Biochemist: The target is a bacterial lipoprotein: MFTGVKVFSATKAKEREELGENVTRWLKSNSDLEIVDRVVCQSSDNEFHCYTLVLFYKHGKSEQAAPQS

The starting binder is an antibody Fv, numbered sequentially along each chain: VH: EVQLLESGGGLVQPGGSLRLSCAASGFTVSSYVMSWVRQAPGKGLEWVSSIRGGSGKTYYADSVKGRFTISRDNSKNTLYLQMNSLRAEDTAVYYCARASKKGDDLGFPMGVWGQGTTVTVSS VL: QAVLTQPASLSASPGASASLTCTLRSGISVEFYSIYWYQQKPGSPPQYLLRYLDDSLKQQGSGVPSRFSGSKDASANAGILLISGLQSEDEADYYCMILHDDGHVFGGGTKLTVL

A model of the two together, with the target as the first chain:
């Protein structure tokens, strides 16, 4: 059902502040990929608070040959 | 057979205008993202403009925004680049390119290229 | 500051490998971009070679030999085009490209000489 996975993690405050922008930039820069699912996780320990977003995507086969001559 | 044939290049003075054409065969222009890419003599490639298939939404490099207009005529299966207020730095070979895959996505690579047409802007 | 930077030239021997780099400017991370590669031989239009996002997405252009491959060097913030088993016909200009802010952005190109 999916052929690739992209994981975003944010453990520091600056990373958390930038997470949405980074996800959006990845989606826009790879807009031909079909997002088929996502999972959001949060974990914490005494030192770190981590947000993890996992995007599951699929891509088509290589484009058929386009003649150049 | 898929082909792109650019025309309309030539010599023009600064401040002048030209319209480039890209005649397409073997596919329907409105089904693909179409682009113009230029290359100044001895220099690298520079993307100029794209028009999305279907929607026809247009995009421009900052260097040409407000001066150049990309368009298409579906009845003639032809892509155009109207170039106004030309400057010496617009001197280049202009290539027409088609996305490798049918659809409306800018993320498809430029898989089919024409031979280019030369524009020279000089006084 | 240029969005993509490539060395102007590179030389390598027939049969060897060449590693062509495409460095993204500070403030944008190679992690988030597919790196597209194009080859241009003298007097000809460019040709699409391949796209590399990560190990899950590698797309070879039609007819492009498997000795052309893509990768990334995260510590250098760079995309990499590797050409192994160099042949004389690989002598060409090579451009990287990304889709950035709804536009295509090319690097300045690297002239590869096969000596």
């Amino acid at each position: 059902m999916f052929t690739g996975v992209k994981v975003f993690s944010a453990t520091k405050a600056k990373e958390r502040e930038e997470l949405g922008e980074n996800v959006t930039r990845w989606l826009k820069s790879n807009s031909d990929l079909e997002i088929v699912d996502r999972v959001v996780c949060q974990s914490s320990d005494n030192e770190f608070h981590c947000y993890t977003l996992v995007l599951f995507y699929k891509h088509g086969k290589s484009e058929q040959a386009a003649p150049q001559s | 057979e898929v082909q792109l044939l650019e025309s309309g290049g030539g010599l023009v003075q600064p401040g002048g205008s030209l319209r480039l054409s890209c005649a397409a065969s073997g596919f329907t222009v409105s089904s693909y993202v179409m682009s113009w890419v230029r290359q100044a003599p001895g220099k690298g490639l520079e993307w100029v403009s794209s028009i999305r298939g279907g929607s026809g939404k247009t995009y421009y490099a900052d260097s040409v925004k407000g001066r150049f207009t990309i368009s298409r005529d579906n009845s003639k299966n032809t892509l155009y680049l109207q170039m106004n207020s030309l400057r010496a730095e617009d001197t280049a070979v202009y290539y027409c390119a088609r996305a490798s895959k049918k659809g409306d996505d800018l993320g498809f690579p430029m898989g089919v290229w024409g031979q280019g047409t030369t524009v020279t802007v000089s006084s | 500051q240029a969005v993509l930077t490539q060395p102007a030239s590179l030389s390598a021997s027939p049969g060897a490998s060449a590693s062509l780099t495409c460095t993204l400017r500070s403030g944008i991370s190679v992690e988030f971009y597919s790196i597209y590669w194009y080859q241009q031989k003298p007097g000809s239009p460019p040709q699409y070679l391949l796209r590399y996002l990560d190990d899950s997405l590698k797309q070879q252009g039609s007819g492009v030999p498997s000795r052309f491959s893509g990768s990334k060097d995260a510590s250098a913030n760079a995309g990499i085009l590797l050409i192994s088993g160099l042949q004389s016909e690989d002598e060409a200009d090579y451009y990287c490209m990304i889709l950035h802010d709804d536009g295509h952005v090319f690097g300045g190109g690297t002239k590869l000489t096969v000596l």

How does it sit?

Structural biologist: All structures and binding outcomes here are computer predictions, not measurements. The light chain covers the target's helix at Asn22, Arg25, Trp26 and Ser29, along with neighbouring strands and loops. Heavy-chain CDR-H3 meets target loop residues Ser31, Asp32 and Glu63. Each trial is compared with the reference, the best design so far.

Biochemist: How does binding shift, if at all, with light-chain Arg51→Asn + Leu99→Ser?

Structural biologist: It is predicted to shift downward. In the reference, framework Arg51 forms a salt bridge with target Asp32, and Leu99 in CDR-L3 rests against target Ser29. The variant cannot be placed reliably, but losing either the charge or the packing could explain the decline.

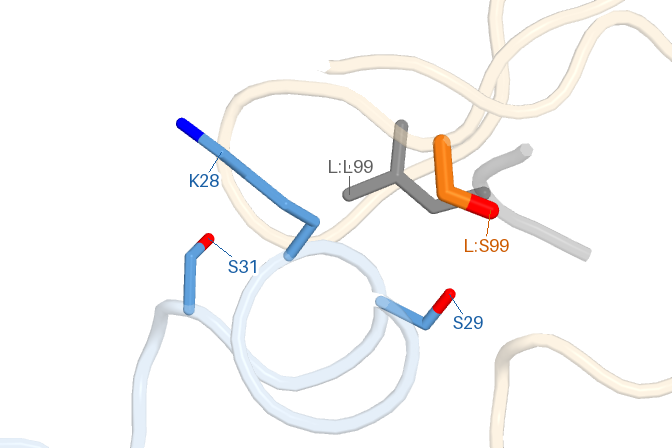
Light-chain Leu99→Ser near target Lys28, Ser29 and Ser31, with the old side chain gray, the new one orange and the target's residues blue. Only one of the repeated predictions is pictured each time, with dashes for its possible hydrogen bonds; the text follows the consensus of the predictions, so the two can differ.

Biochemist: Does heavy-chain Lys102→Asn + light-chain Asp54→Met improve binding, or is it a liability?

Structural biologist: It's a predicted liability. Lys102 only grazes target Glu63, while Asp54 in CDR-L2 hydrogen-bonds to target Tyr57. Methionine would replace that bond poorly, though the new pose is uncertain and neither replacement is isolated.

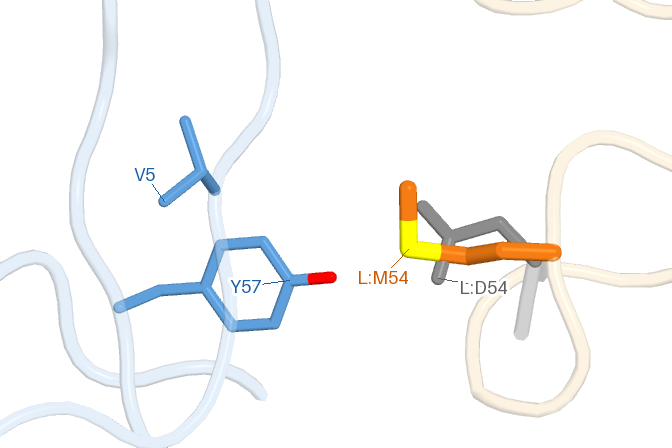
Light-chain Asp54→Met beside target Val5 and Tyr57.

Biochemist: Assume light-chain Phe32→Glu + Leu57→Gln is introduced. Is binding predicted to drop?

Structural biologist: Yes, it's predicted to drop. Phe32 in CDR-L1 nestles against target Phe8, Asn22 and Trp26, and Leu57 in CDR-L2 against target Leu33 and His59. No dependable pose emerges, but polar replacements probably suit these largely hydrophobic patches badly.

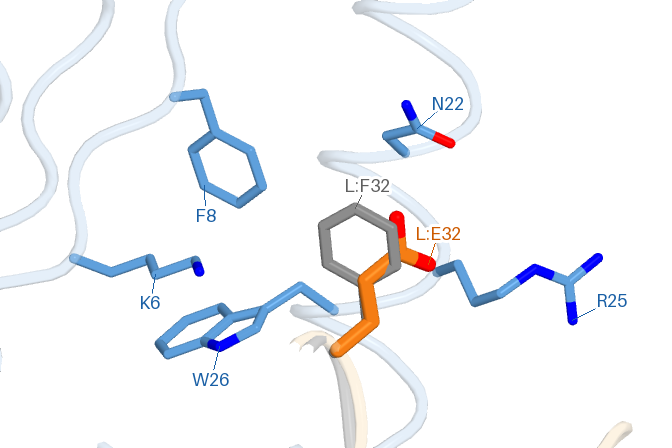
Light-chain Phe32→Glu, overlaid on the earlier pose, near target Phe8, Asn22 and Trp26.

Biochemist: How does binding shift with heavy-chain Asp105→Gly + Leu106→Pro?

Structural biologist: Predicted binding hardly shifts, so the reference stays. Asp105 hydrogen-bonds to target Ser31 and the Asp32 backbone, but sits near Asp32's negative charge; Leu106 has no consistent contact. Lost bonds and relieved repulsion might cancel, although proline's effect and the variant's placement are unclear.

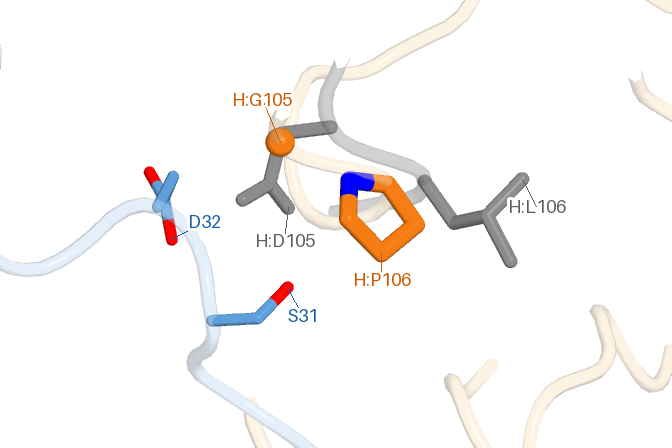
Heavy-chain Asp105→Gly + Leu106→Pro beside target Ser31 and Asp32.

Biochemist: Does heavy-chain Gly103→Ser + light-chain Leu57→Phe help or hurt?

Structural biologist: It improves predicted binding, and both replacements enter the reference. Position 103 makes no lasting contact either way. Phe57 keeps leucine's contacts with target Leu33 and His59 and adds target Tyr57. The larger ring plausibly fills that patch better, though serine may contribute.

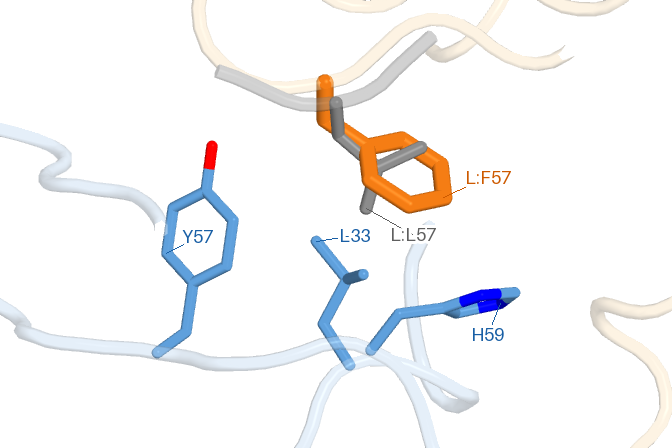
Light-chain Leu57→Phe among target Leu33, Tyr57 and His59.

Biochemist: Suppose heavy-chain Ser103→Asn + light-chain Leu53→Phe is introduced. Does binding drop?

Structural biologist: Yes, it's predicted to drop sharply. Ser103 has no steady partner, whereas Leu53 in CDR-L2 lies against target Trp26 and Asn30. A ring may be too bulky there, but this paired change yields no trustworthy pose to check.

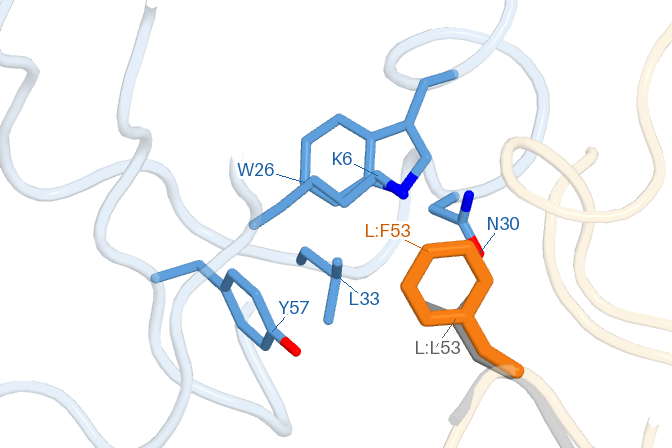
Light-chain Leu53→Phe near target Trp26, Asn30 and Leu33.

Biochemist: Which way does binding shift with light-chain Glu31→Arg + Leu53→Ser?

Structural biologist: Far downward, in the prediction. Glu31 in CDR-L1 forms a salt bridge with target Lys6, which arginine would probably repel. Serine offers much less surface than leucine to target Trp26. Either could hurt, and the variant's position is unresolved.

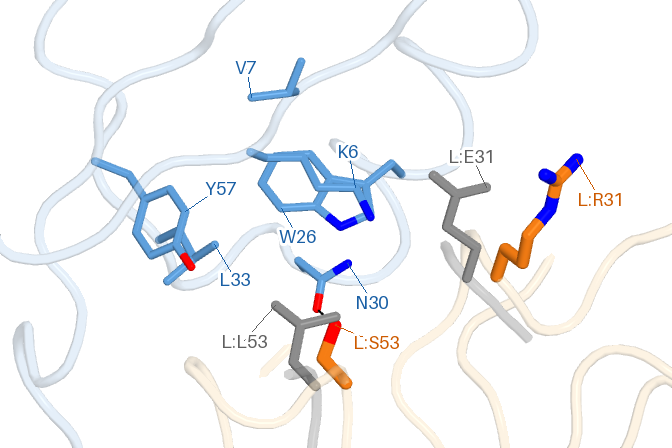
Light-chain Glu31→Arg + Leu53→Ser near target Lys6, Trp26 and Asn30.

Biochemist: Is heavy-chain Asp105→Lys an improvement or a liability?

Structural biologist: It's a predicted improvement and is carried forward. Lysine gives up aspartate's hydrogen bonds but still lies against target Ser31 and Asp32, without the like-charge pairing. Relieving repulsion while keeping that packing may be what helps, since the earlier glycine has no side chain to pack.

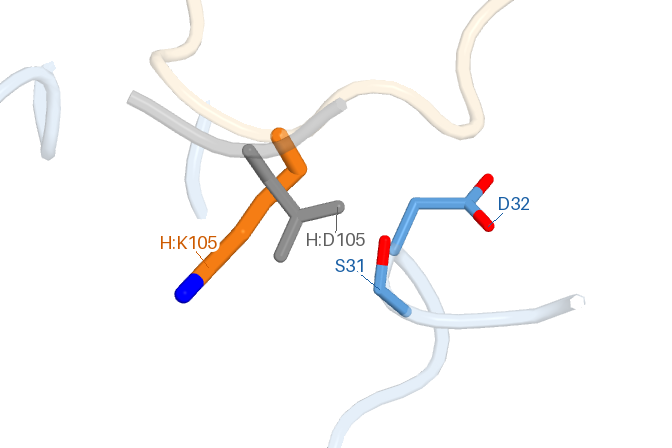
Heavy-chain Asp105→Lys beside target Ser31 and Asp32.

Biochemist: Assume heavy-chain Lys101→Gly + Gly111→Ala. Is binding expected to fall?

Structural biologist: No, it's expected to rise, and both join the reference. Lys101 brushes target Gly60, Gly101 brushes target Glu63, and position 111 has no stable contact before or after. Elsewhere, light-chain Phe32 gains packing against target Arg25. The benefit may be indirect, perhaps through the shape of CDR-H3.

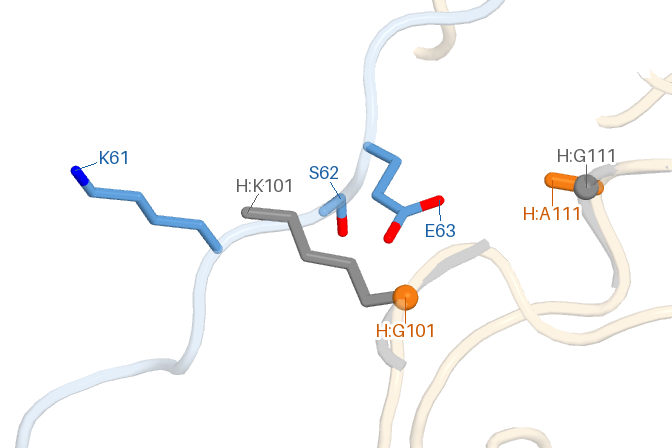
Heavy-chain Lys101→Gly + Gly111→Ala, with the old binder overlaid on the new pose, near target Lys61, Ser62 and Glu63.

Biochemist: Does binding shift with light-chain His104→Tyr?

Structural biologist: It shifts upward in the prediction, making this the reference. Neither side chain at this CDR-L3 position steadily touches the target. Hydrogen bonds appear between the backbones of heavy-chain Leu106 and target Asp32, and between light-chain Ser62 and target Gln64. However, heavy-chain Lys105 loses its packing against target Asp32, while heavy-chain Gly107 and light-chain Leu99 lose backbone bonds to target Ser31 and Ser29, respectively. These exchanges don't clearly explain the gain.

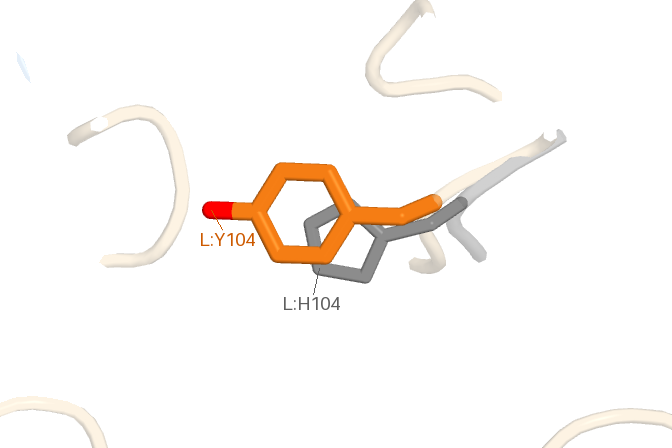
Light-chain His104→Tyr, with no target residue near enough to draw.

Biochemist: Does heavy-chain Gly107→Arg improve binding, or is it a liability?

Structural biologist: It's predicted to be a severe liability. Gly107 just skims target Asp32, and despite that nearby opposite charge, the arginine variant finds no reliable pose. The loop may need glycine's small size or backbone flexibility.

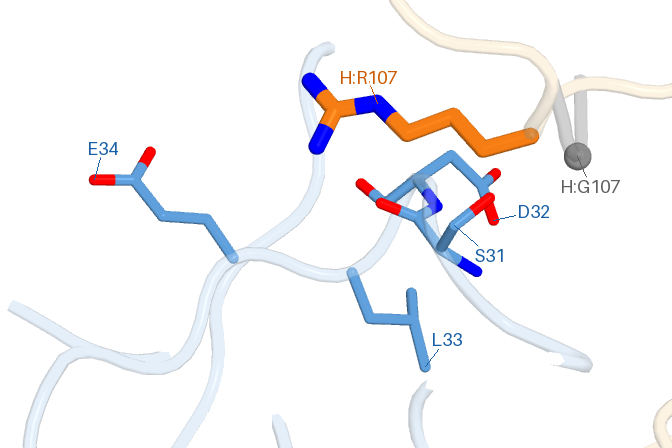
Heavy-chain Gly107→Arg, overlaid on the earlier pose, near target Ser31, Asp32, Leu33 and Glu34.

Biochemist: Suppose light-chain Tyr33→Asn is introduced. Is a drop predicted?

Structural biologist: Yes, predicted binding drops. Tyr33 in CDR-L1 hydrogen-bonds to target Arg25 and leans on both Arg25 and Ser29. Asparagine manages only a hydrogen bond to Ser29, suggesting that the ring's reach matters. Backbone bonds from light-chain Ser34 to target Asn30 and heavy-chain Trp113 to target Gln68 also disappear.

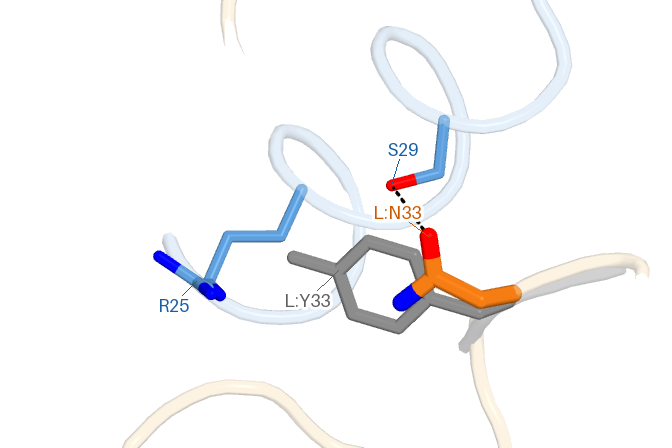
Light-chain Tyr33→Asn beside target Arg25 and Ser29.

Biochemist: How does binding shift, if at all, with light-chain Phe32→Gly + Leu53→Glu?

Structural biologist: Modelled binding shifts downward. Glu53 still touches target Trp26, hydrogen-bonds to it and forms a salt bridge with target Lys6, but light-chain Glu31 loses its own bridge there. Gly32 offers only a backbone bond to target Ser29, and light-chain Tyr33 loses its bond to target Arg25. The new polar contacts apparently cannot repay these losses and the missing ring.

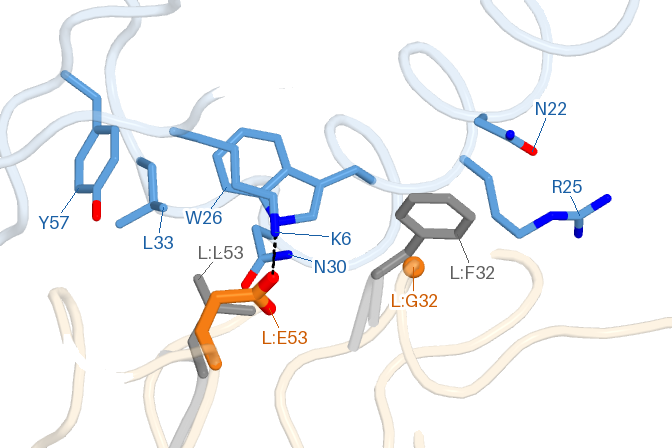
Light-chain Phe32→Gly + Leu53→Glu near target Lys6, Arg25, Trp26 and Asn30.

Biochemist: Does heavy-chain Phe108→Tyr help, or is it a liability?

Structural biologist: Neither; it's predicted to be about neutral, so phenylalanine stays. Both rings rest against target Asp32 and His59, and the hydroxyl finds no evident partner. Heavy-chain Trp113 loses its backbone bond to target Gln68 at little apparent cost.

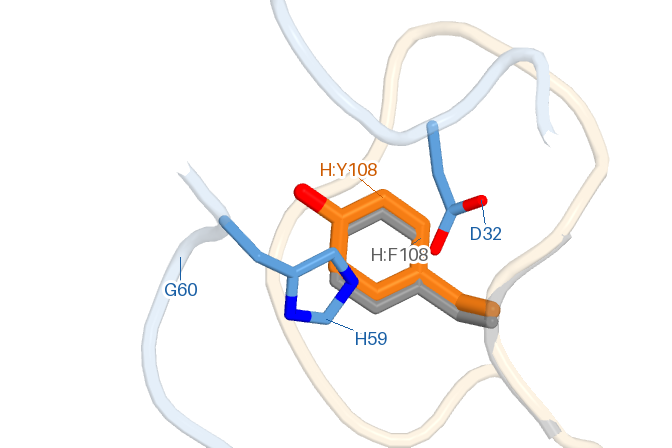
Heavy-chain Phe108→Tyr beside target Asp32, His59 and Gly60.

Biochemist: Assume heavy-chain Gly107→Lys + Phe108→Lys. Is binding predicted to drop?

Structural biologist: Yes, it's predicted to drop steeply. The pair removes the ring lying against target Asp32 and His59 and again puts a long, charged side chain at 107. Crowding would fit the arginine result, but without a credible pose or separate replacements, the cause remains uncertain.

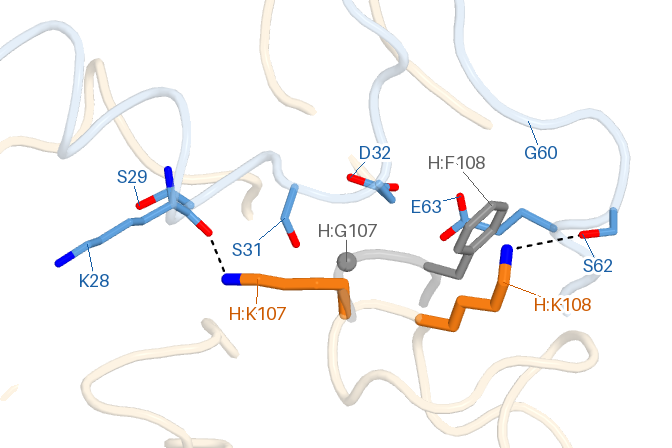
Heavy-chain Gly107→Lys + Phe108→Lys near target Ser31, Asp32 and Gly60.

Biochemist: Which design comes out best overall?

Structural biologist: The one carrying heavy-chain Lys101→Gly + Gly103→Ser + Asp105→Lys + Gly111→Ala and light-chain Leu57→Phe + His104→Tyr. Its predicted binding is far better than the start's, and its interface is modelled with confidence.

Its sequence is: VH: EVQLLESGGGLVQPGGSLRLSCAASGFTVSSYVMSWVRQAPGKGLEWVSSIRGGSGKTYYADSVKGRFTISRDNSKNTLYLQMNSLRAEDTAVYYCARASGKSDKLGFPMAVWGQGTTVTVSS VL: QAVLTQPASLSASPGASASLTCTLRSGISVEFYSIYWYQQKPGSPPQYLLRYLDDSFKQQGSGVPSRFSGSKDASANAGILLISGLQSEDEADYYCMILHDDGYVFGGGTKLTVL

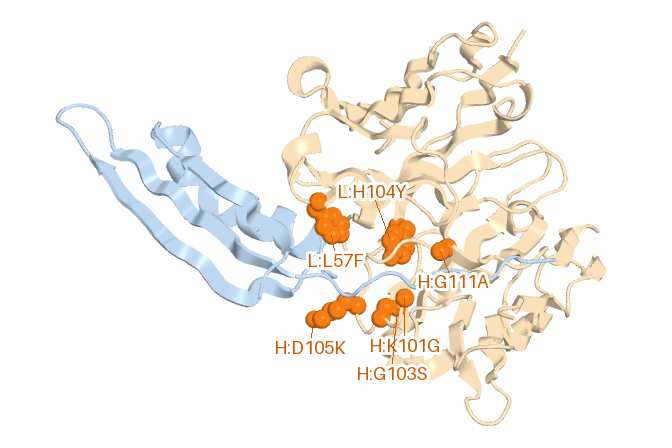
The final complex, with the target pale blue, the binder pale orange and side chains that differ from the start as orange spheres.

Biochemist: What does this target want from a binder?

Structural biologist: The predictions favor light-chain aromatics at 32 and 33 against the target's helix, leucine at 53 beside target Trp26, and phenylalanine at 57 against target Leu33, Tyr57 and His59. Light-chain Glu31 and Arg51 supply opposite charges to target Lys6 and Asp32. Much of this evidence comes from paired replacements, so individual roles are inferred.

On the heavy chain, they favor lysine over aspartate at 105 near target Asp32, glycine at 107, and phenylalanine or tyrosine at 108. Light-chain Tyr104 and the heavy-chain Gly101 and Ala111 pair also help, with little or no direct contact. They argue against long, positively charged side chains at heavy-chain 107, breaking the salt bridges, and trading the light chain's packing residues for small or polar ones.